Q: The target is a DUF2218 domain-containing protein from Roseobacteraceae, with this sequence: MQLHSTFSTQRGGRYLSALCHHFGRKVEAWCDADTGWVTFPFGRCDLKQDVSGLRLVISATSQADLDRVVQVVTSHLERFAFLEHPELEWNHPAETSPSAMSEPTPHH

The starting minibinder is: PSRRNRRIAEIIIRFVRAFRRLARSGGGDEAAFDEVLDEVVDLFDEFEDNDDFFEDFFRFFQRFLQ

A model of the two together, with the target as the first chain:
């Protein structure tokens, strides 16, 4: 399962490095100037930056774990980029959009 | 005073100076912006992952940049 988000900024490389080095103190992480990744016990975040901004791809094997990666990555990016007030929208991959009103169904 | 507390105080002083320059420029001083960002990264290194402390810290300063 994957979600994608993009943050438009001229400082994508700064946020990429900050996120990867910060998380890398506790989990496996790596980056260079333009790409990076962070491996959590519950999922993964891949990062790529260019002049237009920072692109994030998160992956997990369950919806619950996917939500955990979203929360962790979003909260940390919001703190590093607090001057720019990022508003991340997390979307499914672009190949097929689920446009029907069939989901989500609450299951308890 | 401990060496860690002295480092934190120095980071906060540099942050406040850069933040003041940024605020006076209405957000347009890109050098001040980058200095604020550098000090935020340094603060994360000193406080690790104490989310409650950083949440109060960032809420305080975000009010001045509406």

A: All structures and binding effects here are computed predictions, not measurements.

Q: Is replacing binder Gln62 with Arg predicted to be good or bad for binding?

A: Neither. Gln62, in the binder's third helix, lies against target Phe82 and His85. Arg keeps those contacts, and its positive charge finds no salt bridge. The starting design remains the parent.

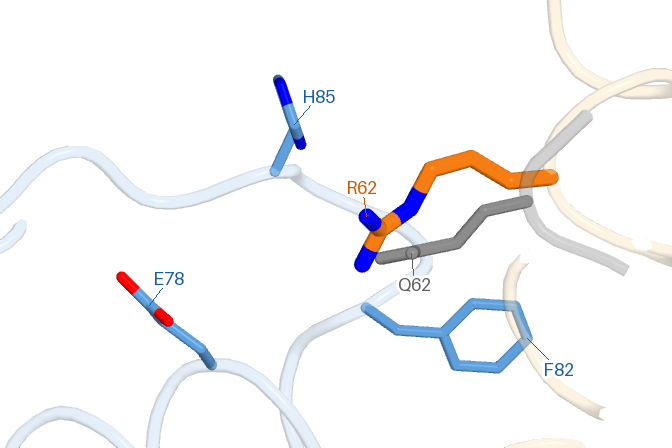
Binder Gln62 to Arg near target Glu78, Phe82 and His85, with the old side chain gray, the new one orange and target residues blue. Only one of the repeated predictions is pictured each time, with dashes for its possible hydrogen bonds; only those that persist from model to model count as bonds in the text.

Q: Is Gln62 to Lys a favourable change?

A: It is predicted to be neutral. Lys also rests on target Phe82 and His85, adding charge without a new partner.

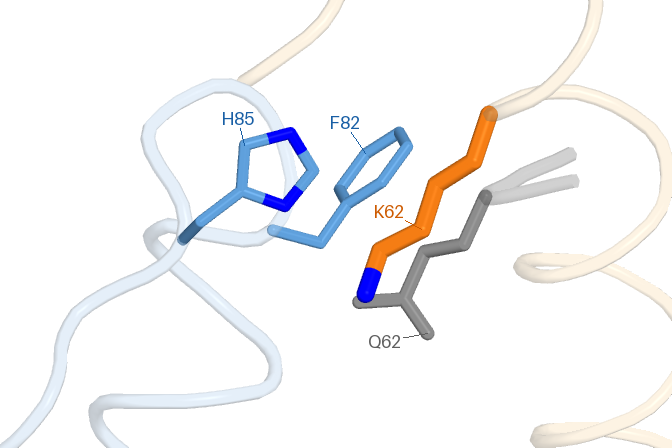
Binder Gln62 to Lys beside target Phe82 and His85.

Q: Would Gln62 to Asn strengthen the binder's grip?

A: No, predicted binding stays roughly where it was. The shorter Asn only grazes target Phe82 and His85, which suggests that close packing from this position matters little.

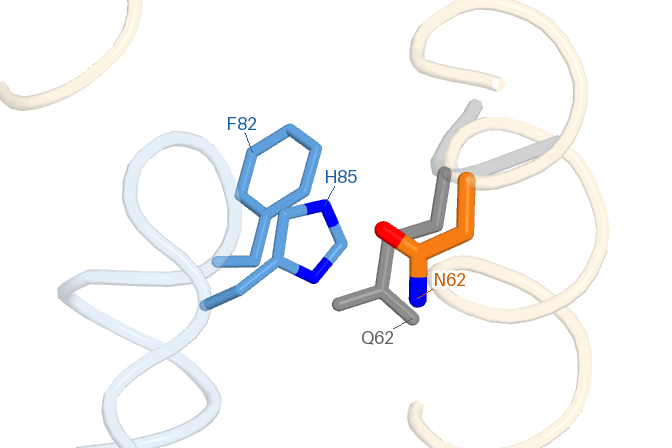
Binder Gln62 to Asn near target Phe82 and His85.

Q: Does Phe44 to Tyr, in the binder's second helix, improve binding, or is it a liability?

A: Neither, in the model. Phe44 sits against target His22, Arg79 and Phe80. Tyr keeps His22 and Phe80 and hydrogen-bonds to target His76, but both it and binder Phe58 lose contact with Arg79. The gain and losses may cancel.

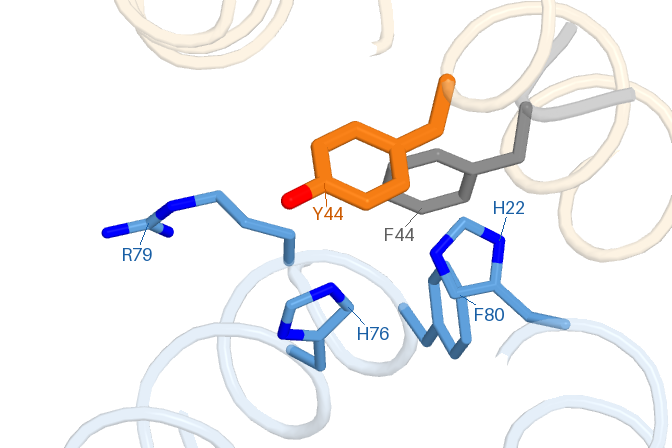
Binder Phe44 to Tyr among target His22, His76, Arg79 and Phe80.

Q: If the parent acquires Leu22 to Phe in its first helix, which way does predicted binding move?

A: It probably stays flat. Either side chain gives a hydrophobic contact with target Leu83. Nearby, binder Phe33 trades target Glu84 for Tyr15, and binder Leu37 trades Tyr15 for Ala18, so the packing is mostly reshuffled.

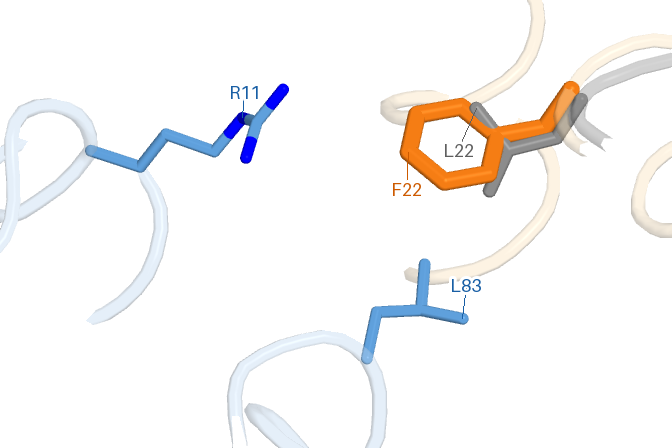
Binder Leu22 to Phe near target Arg11 and Leu83, with the old binder laid onto the new pose.

Q: Is Gln62 to Trp good or bad for binding?

A: Neither, by prediction. The large ring keeps target His85 and exchanges Phe82 for Leu83. This position appears indifferent to a wide range of sizes and chemistries.

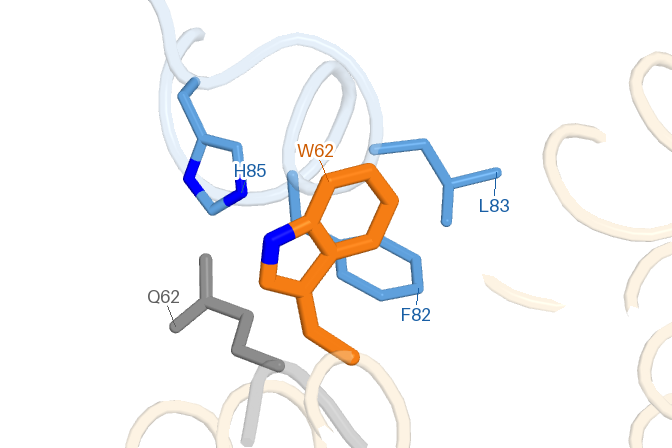
Binder Gln62 to Trp beside target Phe82, Leu83 and His85.

Q: Is Phe19 to Tyr, in the first helix, favourable?

A: No, it is predicted to be unfavourable, and the candidate is dropped. Phe19 only brushes target Leu83, yet with Tyr the binder cannot be placed reliably on the target. The hydroxyl might disturb hydrophobic packing, but there are no trustworthy contacts to confirm that.

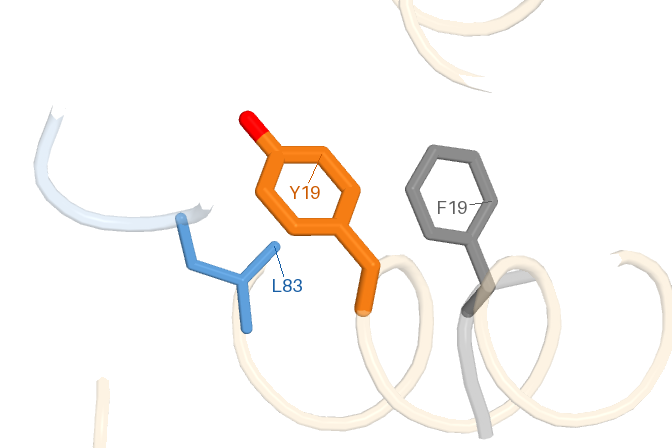
Binder Phe19 to Tyr, shown with target Leu83.

Q: Would Glu48 to Gln strengthen the grip?

A: No, modelled binding holds about level. Glu48, in the loop after the binder's second helix, only skims target His22 and Arg25, and Gln skims Lys26 instead. Its charge seems dispensable in this parent.

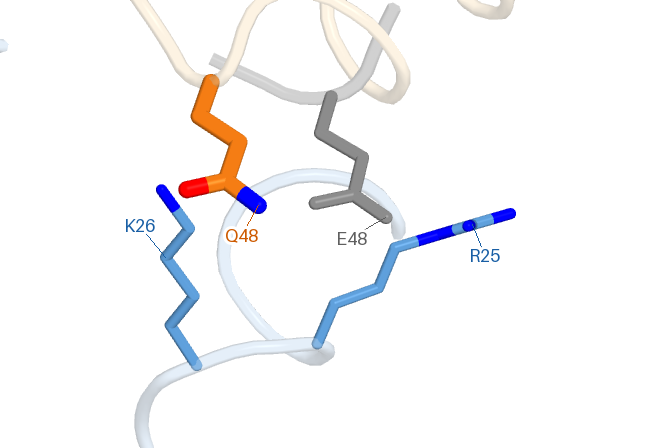
Binder Glu48 to Gln near target Arg25 and Lys26.

Q: Is Phe61 to Tyr, in the third helix, an improvement or a liability?

A: It is computed to be neutral. Both rings make only glancing contact with target Phe82, and the hydroxyl gains no target partner.

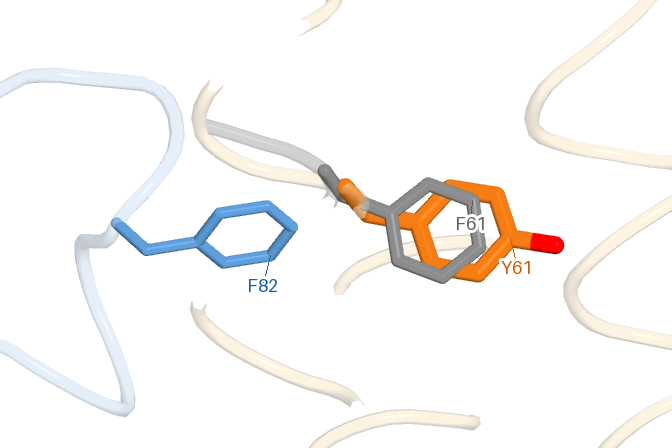
Binder Phe61 to Tyr near target Phe82.

Q: If the parent takes on Glu48 to Ala, where does binding go?

A: Probably nowhere, the model says. Ala, like Gln, has just a faint contact with target Lys26. Losing most of the side chain at no clear cost suggests a peripheral position.

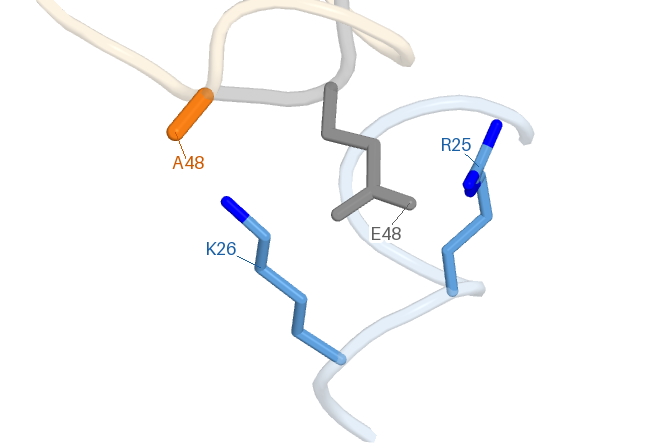
Binder Glu48 to Ala near target Arg25 and Lys26.

Q: Is Val41 to Ser, in the second helix, good or bad for binding?

A: Good, by prediction, and this candidate becomes the parent. Val41 rests on target Phe80. Ser keeps that contact and hydrogen-bonds to target His22 and Arg25, polar partners that Val's side chain cannot satisfy.

The pose also shifts. Binder Gly27 makes a backbone hydrogen bond to target Arg11, and binder Glu30 a salt bridge to Arg14, while binder Leu22 and Phe33 leave target Leu83, and Phe33 leaves Glu84 too. The new polar bonds plausibly outweigh the lost packing.

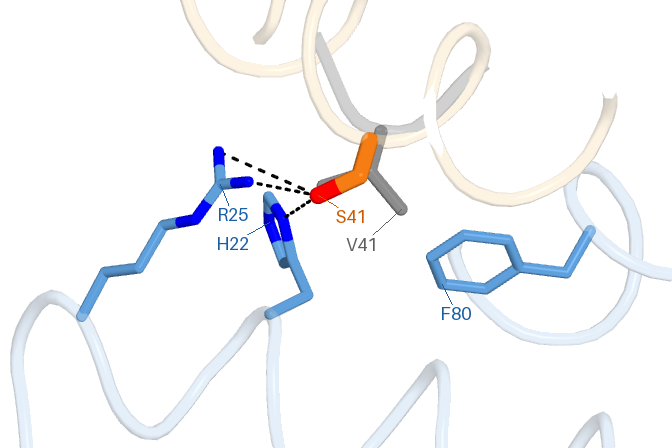
Binder Val41 to Ser with target His22, Arg25 and Phe80, the old binder laid onto the new pose.

Q: Is Phe58 to Arg, in the third helix, a favourable replacement?

A: No, the prediction is unfavourable, so Phe stays. Its ring lies against target Arg79 and Phe82, whereas Arg finds no lasting hold, perhaps because Arg79 repels it. Binder Gln62 gains a hydrogen bond to target His85 but leaves Phe82, and binder Glu30 loses a salt bridge to target Arg11.

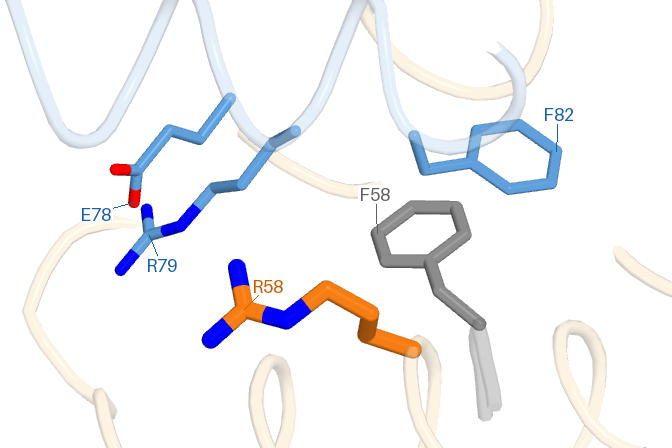
Binder Phe58 to Arg near target Glu78, Arg79 and Phe82.

Q: Would Phe44 to Leu strengthen the grip?

A: Yes, predicted binding strengthens greatly, and this is the new parent. Leu touches the same target residues as Phe does in the Ser41 design: His22, His76, Arg79 and Phe80. The contacts therefore don't explain the gain. A smaller, flexible hydrophobic side chain may fit here more easily than the ring of Phe or Tyr.

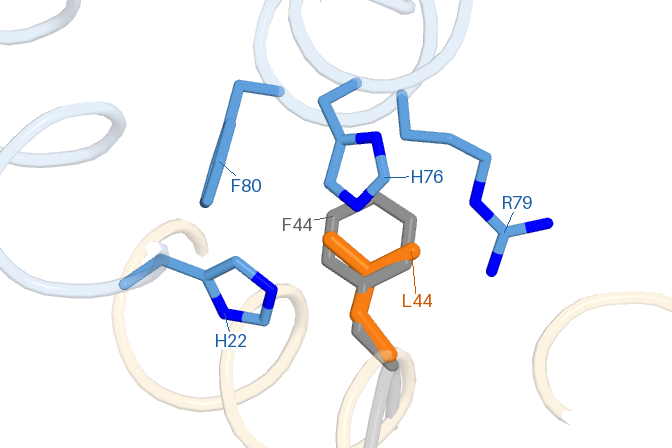
Binder Phe44 to Leu among target His22, His76, Arg79 and Phe80.

Q: Does Phe54 to Ile, in the third helix, help or hurt?

A: It improves predicted binding and is carried forward. Phe54 has no consistent target contact, and Ile just reaches target Arg79, so the benefit is probably indirect. Binder Asp49 now hydrogen-bonds to target Gln71 and rests on Ser75, while binder Leu44 loses target His22 and binder Glu48 loses a salt bridge that had formed with Lys26. The smaller side chain may let the neighbouring loop settle differently.

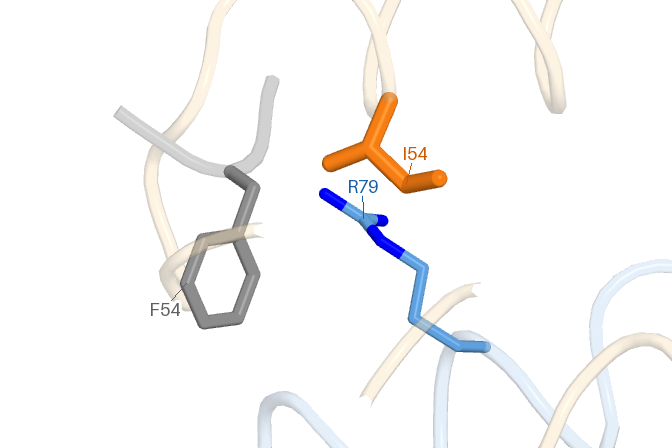
Binder Phe54 to Ile near target Arg79, with the old binder laid onto the new pose.

Q: If the parent acquires Asp45 to Phe in its second helix, which way does binding move?

A: Most likely downward, in the model, so Asp is kept. It forms a salt bridge with target Arg25, whereas Phe lies against Arg25 and Lys26 without balancing their charge. Binder Ser41 gains a backbone hydrogen bond to Arg25, but binder Asp49 loses target Gln71 and Ser75, and binder Gln62 loses its hydrogen bond to the target's Phe82 backbone. This basic patch seems to prefer an acid.

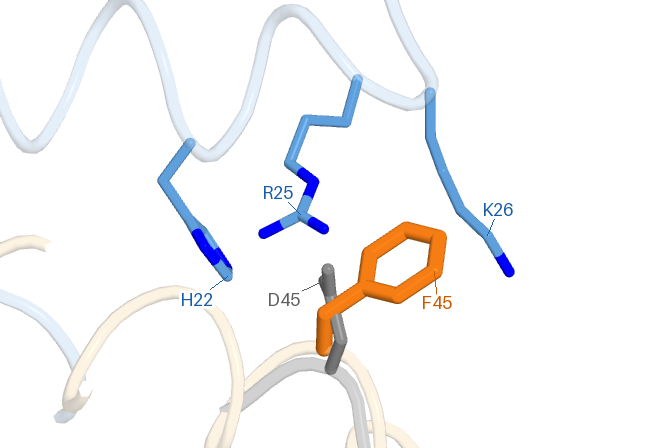
Binder Asp45 to Phe near target His22, Arg25 and Lys26.

Q: Is Phe58 to Gln good or bad for binding?

A: Neither is predicted, so the parent stands. Gln preserves Phe's contacts with target Arg79 and Phe82 and hydrogen-bonds to Arg79's side chain and backbone. Binder Leu37 gains target Tyr15, binder Leu44 regains His22, and binder Asp51 pairs with Arg79, but binder Asp49 loses Gln71 and Ser75. Taken with the Arg candidate, this suggests that staying in touch with Arg79 and Phe82 matters more than having a ring.

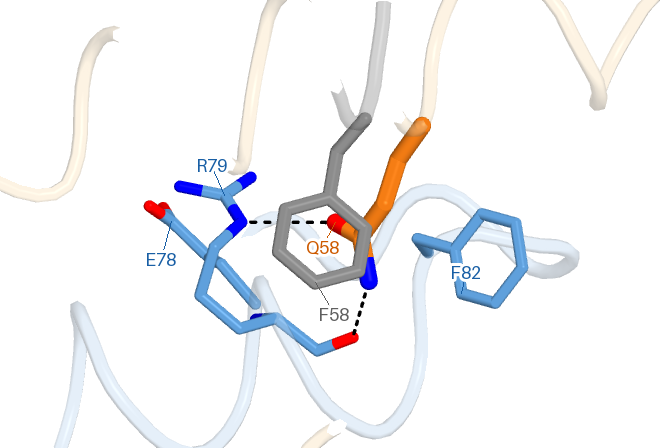
Binder Phe58 to Gln near target Glu78, Arg79 and Phe82.

Q: Is Val40 to Ile, in the second helix, favourable?

A: It is predicted to be neutral and is not kept. Val40 sits against target Arg79 and Phe80, and the longer Ile also reaches Phe82. However, binder Val36 loses Phe82 and binder Asp49 loses target Ser75, so the extra carbon seems only to redistribute contact.

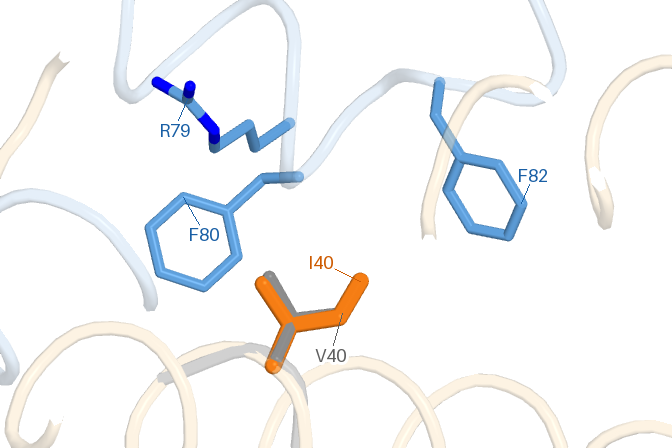
Binder Val40 to Ile beside target Arg79, Phe80 and Phe82.

Q: Which design comes out best overall?

A: The one combining Val41 to Ser, Phe44 to Leu and Phe54 to Ile, predicted to bind far better than the start, with a confidently modelled interface: PSRRNRRIAEIIIRFVRAFRRLARSGGGDEAAFDEVLDEVSDLLDEFEDNDDFIEDFFRFFQRFLQ

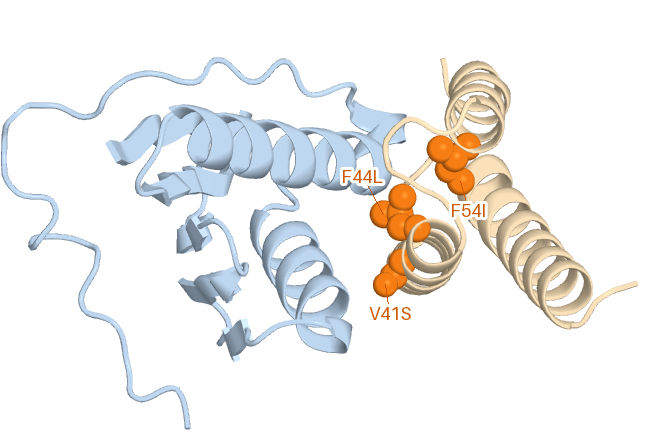
The final complex, with the target pale blue, the binder pale orange and the side chains that differ from the start as orange spheres.

Q: What does this target want from a binder?

A: The predictions favour hydrophobic cover for target Phe80, Phe82 and Leu83 and the stem of Arg79, supplied by binder Phe15, Phe19, Val36, Leu37, Val40, Leu44, Phe58 and Leu65. Bigger is not automatically better: the largest gain comes from Leu in place of Phe at binder position 44, and Ile beats Phe at 54.

Around that patch, they favour polar partners. Binder Ser41 offers a small hydrogen-bonding side chain to target His22 and Arg25. Acids face the target's arginines, with binder Glu30 and Asp34 at Arg14, Glu30 also at Arg11, and Asp42 and Asp45 at Arg25. Binder Asp49 reaches target Gln71 and Ser75. Of these acids, only Asp45 is tested by replacement.

Binder positions 48, 61 and 62 tolerate the replacements tried without gaining from them. The predictions argue against Tyr at binder position 19, a positive Arg at 58 beside target Arg79, and giving up the acid at 45 for an aromatic ring.